# A helical minibinder for a polyketide cyclase/dehydrase

The surface we are looking at belongs to a polyketide cyclase/dehydrase from Actinomycetes. Its centre is a helical stretch near the end of the chain, rich in alanine, proline and leucine, with strands and loops on either side. A minibinder of 78 residues was modeled with two helices lying across it. All the structures and binding effects here came from computation, with nothing measured, and they may be mistaken.

The target sequence: MTTLTLHATGPVAPAEAWDRYLHPARWSSWAPQILGVDTAADRITQGVTGRVRGPLGVTVPFVVDEVDDGSRRWRWTVQVGPARMTLLHWVTSGPDGGTTTGLRVRGPLPLAAGYAPAALVALHGLVRS

The starting binder: SPAAEKAEAAEPLLIGIIMMLTGVRIPARMFREGYEKNEENGGDEELKERIERDRRAVVSIIKASARIVLRELRELLQ

Each design made one or two substitutions in the best design so far and was compared with it.

## The first helix and its neighbours

Let us begin with I15->K, on the binder's first helix, where the isoleucine rested against the target's V80 and L111. When I15->K was modeled, the complex was destabilized, and the binder could no longer be placed with confidence. The likely reason was that a charged side chain suited those hydrocarbon neighbours poorly, since they offered nothing to replace the water it would lose. The starting design stayed in place.

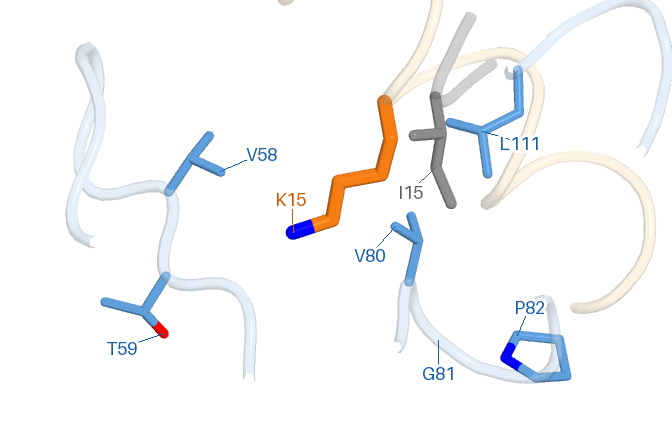
The binder's I15->K near target V80, P82 and L111, with the old side chain in gray, the new one in orange and target residues in blue. Each close-up shows one of several predicted models, with close polar atoms joined by dashes; the text goes by what most predictions agree on, which may be fewer bonds.

The next design was M20->F/V69->L. The binder's M20 lay against target G114, with a hydrogen bond between their backbones, while V69, on the second helix, only grazed target P110. What the pair produced was far tighter predicted binding, and it became the best design so far.

F20 kept the backbone bond and the contact with G114, and also reached target P117. L69 settled against target P110 and A113. Nearby, the binder's M19 exchanged target L111 for G114, and I15 lost target V80. Glycine leaves a hollow on a helix surface, which an aromatic ring could plausibly cover, and leucine reaches farther than valine. Since the substitutions arrived together, we cannot divide the credit.

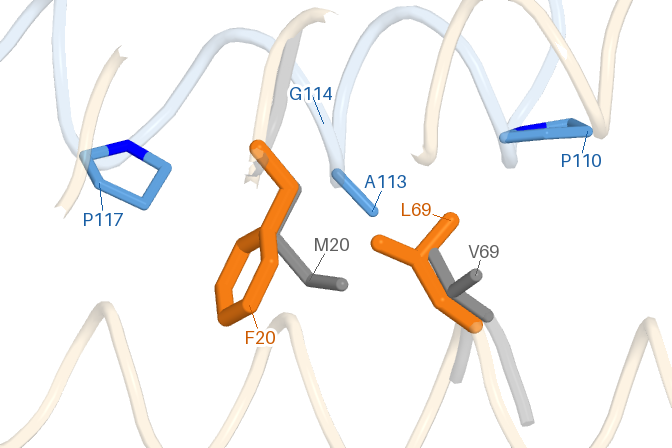
The binder's M20->F/V69->L with target P110, A113, G114 and P117.

Then came E11->D, shortening a binder glutamate that leaned on P82 in a target loop. Introducing it left predicted binding about where it had been. The aspartate made no lasting contact with the target, while the binder's I15 regained target V80. Either the contact with P82 was worth little or the two changes offset each other. E11 was retained.

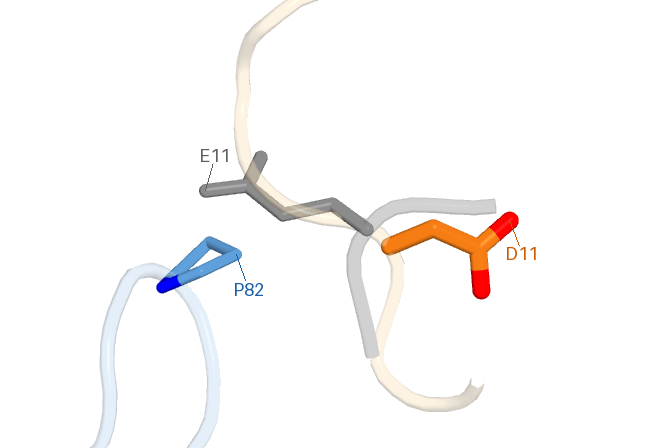
The binder's E11->D beside target P82.

With F20->S, a small polar side chain replaced the ring of a residue that covered target G114 and P117 and bonded to the G114 backbone. In the prediction, this appeared to compromise binding severely, and no reliable arrangement of the complex emerged. Serine could in principle make the same backbone bond, so the result suggested that the nonpolar bulk of the side chain was what mattered. F20 stayed.

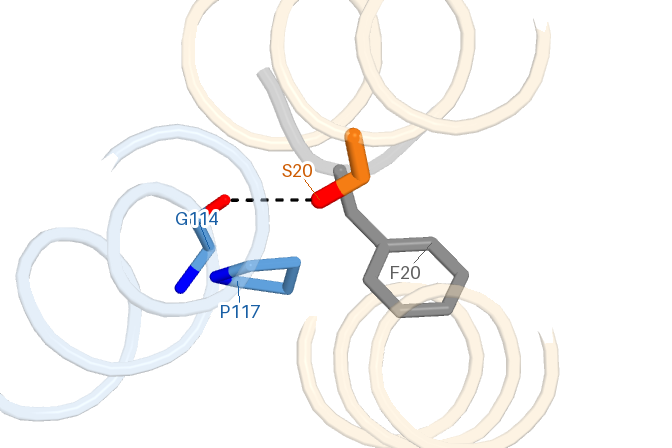
The binder's F20->S with target G114 and P117.

G16->L/I26->K changed two places on the first helix. The binder's G16 sat just within reach of target P110, L111 and G114, and I26 rested on target P32 and Q33. What this variant did to predicted binding, relative to the best design so far, was reduce it greatly, and it was set aside. The binder's position became uncertain. Leucine may have found no room where glycine had let the helices approach, or lysine may have spoiled the packing against the loop, or both.

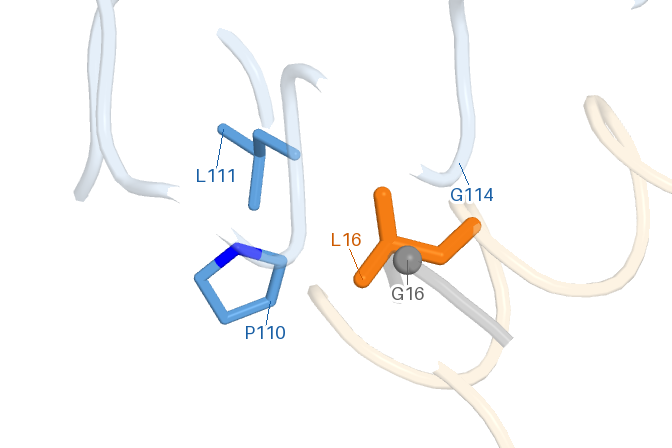
The binder's G16->L with target P110, L111 and G114.

## Around the ends of the target's helical stretch

Now consider M30->V. This binder methionine extended to target V121 and R128. The substitution was a predicted gain for binding and was carried forward. V30 kept V121, gave up R128 and picked up target P32. A compact, branched side chain perhaps fitted between those nonpolar residues more neatly, and it had less flexibility to lose on binding than methionine.

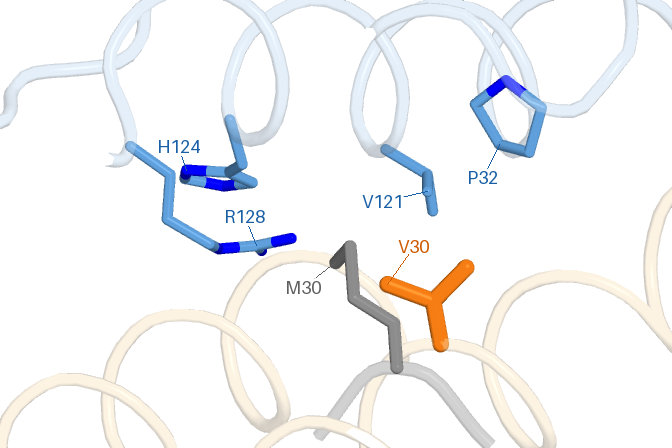
The binder's M30->V with target P32, V121, H124 and R128.

P12->I/I61->V involved both binder helices. P12 had only brushed target P108, P110 and L111, while I61 lay against target L6, A116, P117 and L120. When the pair was modeled, the complex was stabilized, giving a new best design so far.

I12 made fuller contact with the proline's former neighbours and added target P82 and A83, and the binder's E8 now touched P82 as well. V61 let go of L6 but kept its other partners. The broader packing at position 12 offered a tempting explanation, as did the removal of a proline from a helix, but neither substitution was tested alone.

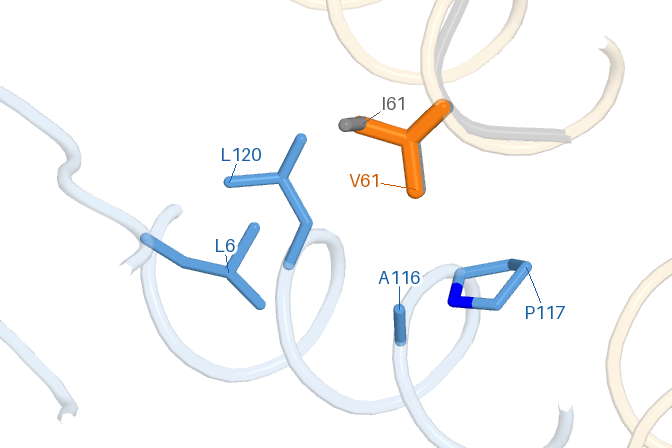
The binder's I61->V with target L6, A116, P117 and L120.

Next was E8->A/V61->Q, at the glutamate touching target P82 and the valine lying on target A116, P117 and L120. What it produced was essentially unaltered binding in the model, so it was not adopted. Q61 met the same partners as valine, A8 had no consistent contact, and the binder's I12 lost target A83. Position 61 seemed able to accept a polar tip, and the contact made by E8 looked dispensable.

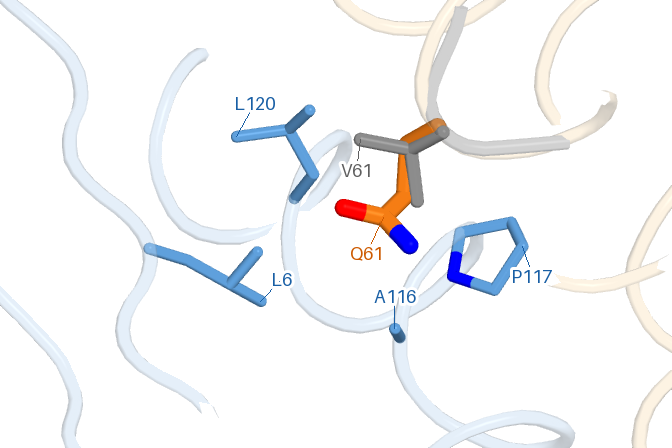
The binder's V61->Q with target L6, A116, P117 and L120.

In M19->V/R71->W, the binder's methionine had rested on target G114 and Y115, and its arginine had scarcely reached target L109. Introducing the pair left computed binding intact, and the best design so far was unchanged. V19 kept the methionine's partners, while W71 found no stable place on the target. Elsewhere the binder's E72 gained target P110, but F20 lost its backbone bond to target G114 and L69 lost target A113. A large hydrophobic residue apparently added little without a surface to lie on.

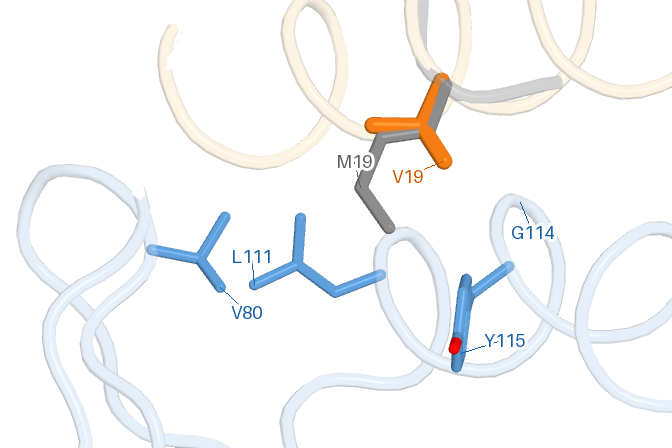
The binder's M19->V with target V80, L111, G114 and Y115.

That brings us to G16->I/L69->I. The binder's glycine lightly touched target P110, L111 and G114, and its leucine sat against target P110 and A113. By the calculation, the pair appeared to weaken binding drastically, and it was dropped. There was no dependable bound structure to inspect. Both designs that enlarged G16 had now fared very poorly, which pointed to a lack of space there. Each carried a second substitution, however, and here the different branching of I69 could also have contributed.

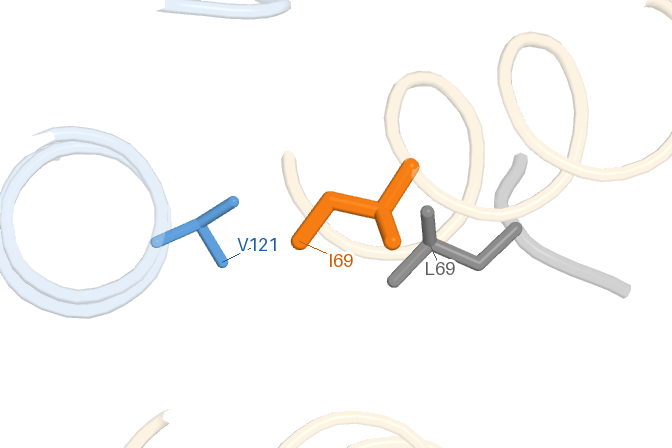
The binder's L69->I with target V121, the old binder laid onto the new pose.

P27->A replaced a proline in the binder's first helix that pressed against target V121. What this variant did to predicted binding was improve it, and it became the best design so far. Yet A27 only skimmed V121, so the contacts did not explain the result. One possibility was a more regular helix, because alanine supplies the backbone hydrogen bond donor that proline lacks.

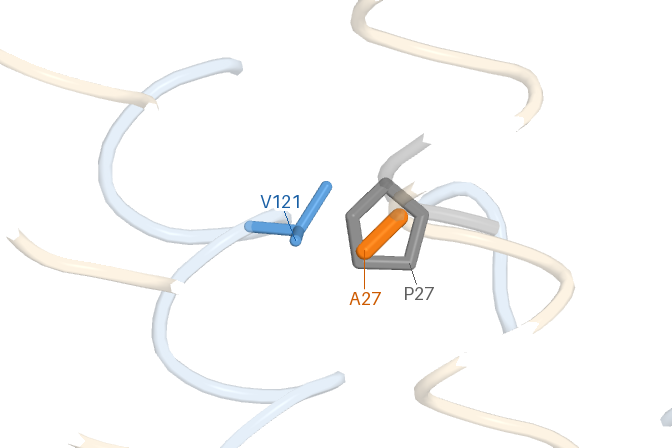
The binder's P27->A beside target V121.

## The middle of the second helix

Turn now to V61->L/S65->N. The binder's V61 lay on target A116, P117 and L120, while S65 touched target A113 and P117 and hydrogen-bonded to the A113 backbone. The pair was predicted to be binding-neutral and was not kept. L61 reached target L6, and N65 preserved the hydrogen bond, but both lost P117, and the binder's I68 lost target A113. The longer side chains seemed to rearrange the packing without improving it.

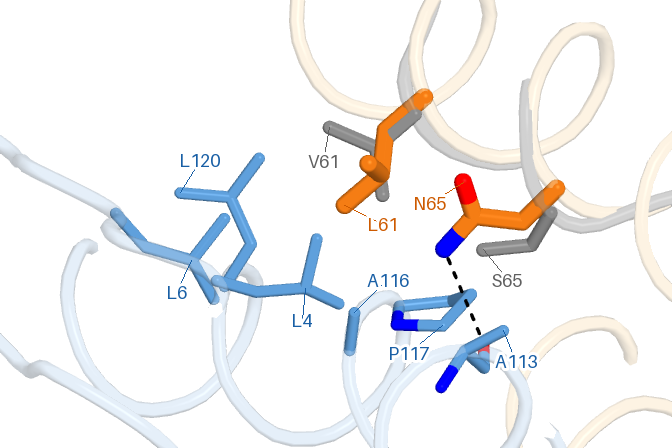
The binder's V61->L/S65->N with target L6, A113, A116, P117 and L120.

V61->A made the same binder valine smaller, at its place beside target A116, P117 and L120. When it was modeled, the complex was about as stable as before, and V61 remained. Alanine kept only faint contact with P117 and L120. Taken with the glutamine and leucine designs, this suggested that position 61 contributed little, however well placed it looked.

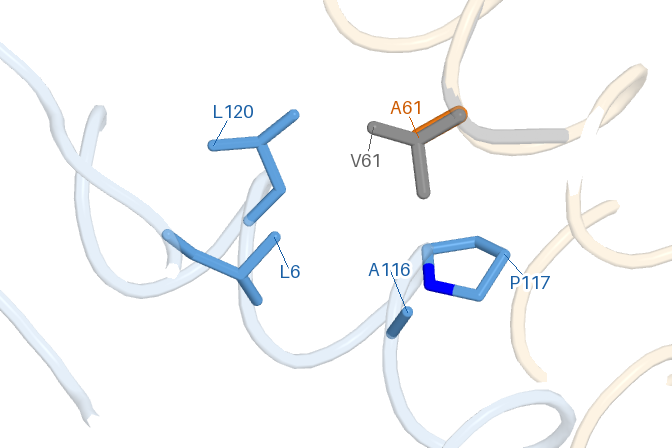
The binder's V61->A with target L6, A116, P117 and L120.

## The rims of the interface

Back on the first helix, E11->W replaced the glutamate resting on target P82. What it produced was much the same predicted binding, so it was not carried forward. The tryptophan also rested on P82 and found no further partner. With aspartate, glutamate and tryptophan all faring alike, this position seemed to ask little of its side chain.

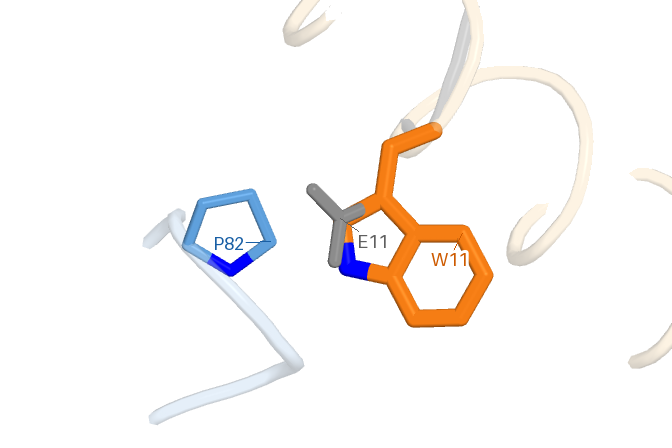
The binder's E11->W beside target P82.

At the opposite rim, A57->E changed a binder alanine that was only marginally in contact with target L120 and H124. Introducing it left modeled binding as it was, and A57 stayed. E57 did form a hydrogen bond to H124, and so did the binder's D54. Such bonds at an exposed edge probably did little more than replace bonds to water.

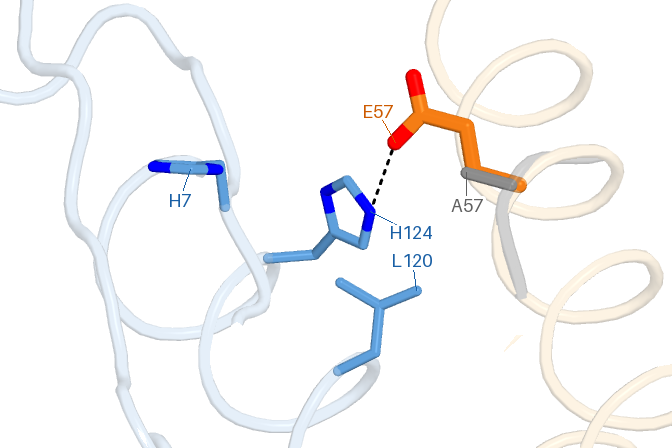
The binder's A57->E with target H7, L120 and H124.

I12->W put an aromatic side chain where the binder's isoleucine met target P82, A83, P110 and L111. In the prediction, it appeared to be neutral, and I12 was retained. W12 lay against target A83 and P108, giving up the other partners, and the binder's E8 lost target P82. The site seemed to accommodate quite different hydrophobic shapes.

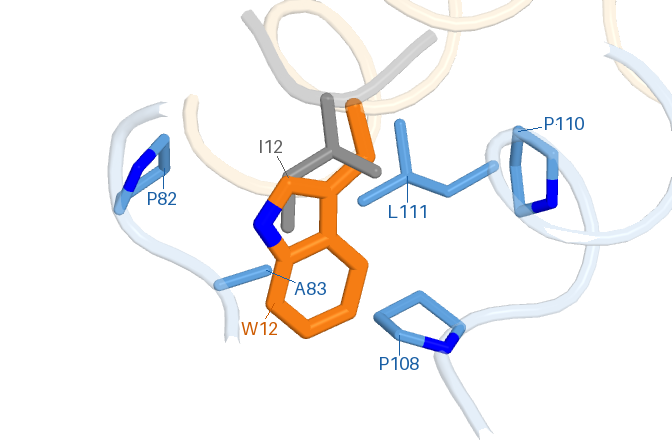
The binder's I12->W with target P82, A83, P108, P110 and L111.

G34->K/A57->E combined a change at a binder glycine that had no regular contact with one at the alanine near target L120 and H124. What this variant did to predicted binding was essentially nothing, and it was not adopted. K34 just reached H124, while E57 bonded to that histidine and leaned on L120. The binder's R50 also came close to target R128, positive charge against positive charge. That may have offset a small benefit, although A57->E had shown none on its own.

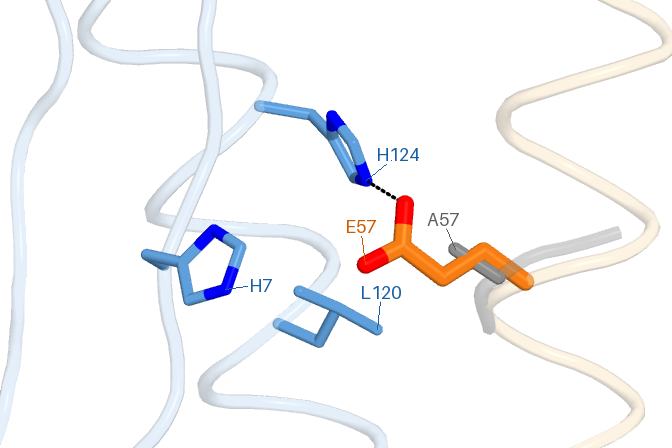
The binder's A57->E, from the paired design, with target H7, L120 and H124.

## The interface as a whole

The best design overall was the one that added P27->A. It carried P12->I/M20->F/P27->A/M30->V/I61->V/V69->L, was predicted to bind far better than the start, and had a confidently modeled interface.

Its sequence: SPAAEKAEAAEILLIGIIMFLTGVRIAARVFREGYEKNEENGGDEELKERIERDRRAVVSVIKASARILLRELRELLQ

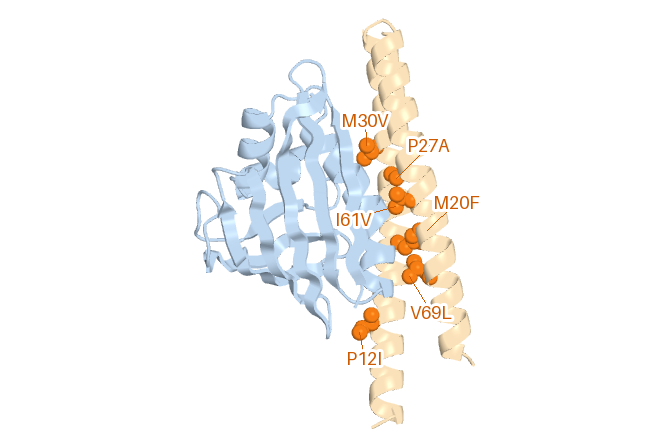
The whole final complex, with the target in pale blue, the binder in pale orange and side chains that differ from the start as orange spheres.

So what did this target want? The predictions favored close nonpolar packing along its helical stretch. At the centre was the binder's F20, covering target G114 and P117. Toward one end, binder I12, I15 and L69 lay around target P110 and L111, with tryptophan also acceptable at position 12. Toward the other, the predictions preferred valine to methionine at binder position 30, against target P32 and V121, and alanine to proline at 27. Binder S65 supplied a hydrogen bond to the target's A113 backbone, though no design tested a side chain unable to make it.

The predictions argued against lysine at binder position 15 and a small polar residue at 20. Less certainly, because the evidence came from paired substitutions, they favored keeping glycine at 16 and isoleucine at 26. Binder positions 8, 11, 57 and 61 were tolerant, and extra bulk or hydrogen bonds at the rim brought no predicted gain. What the models favored was a snug hydrophobic centre, kept clear of charge and crowding.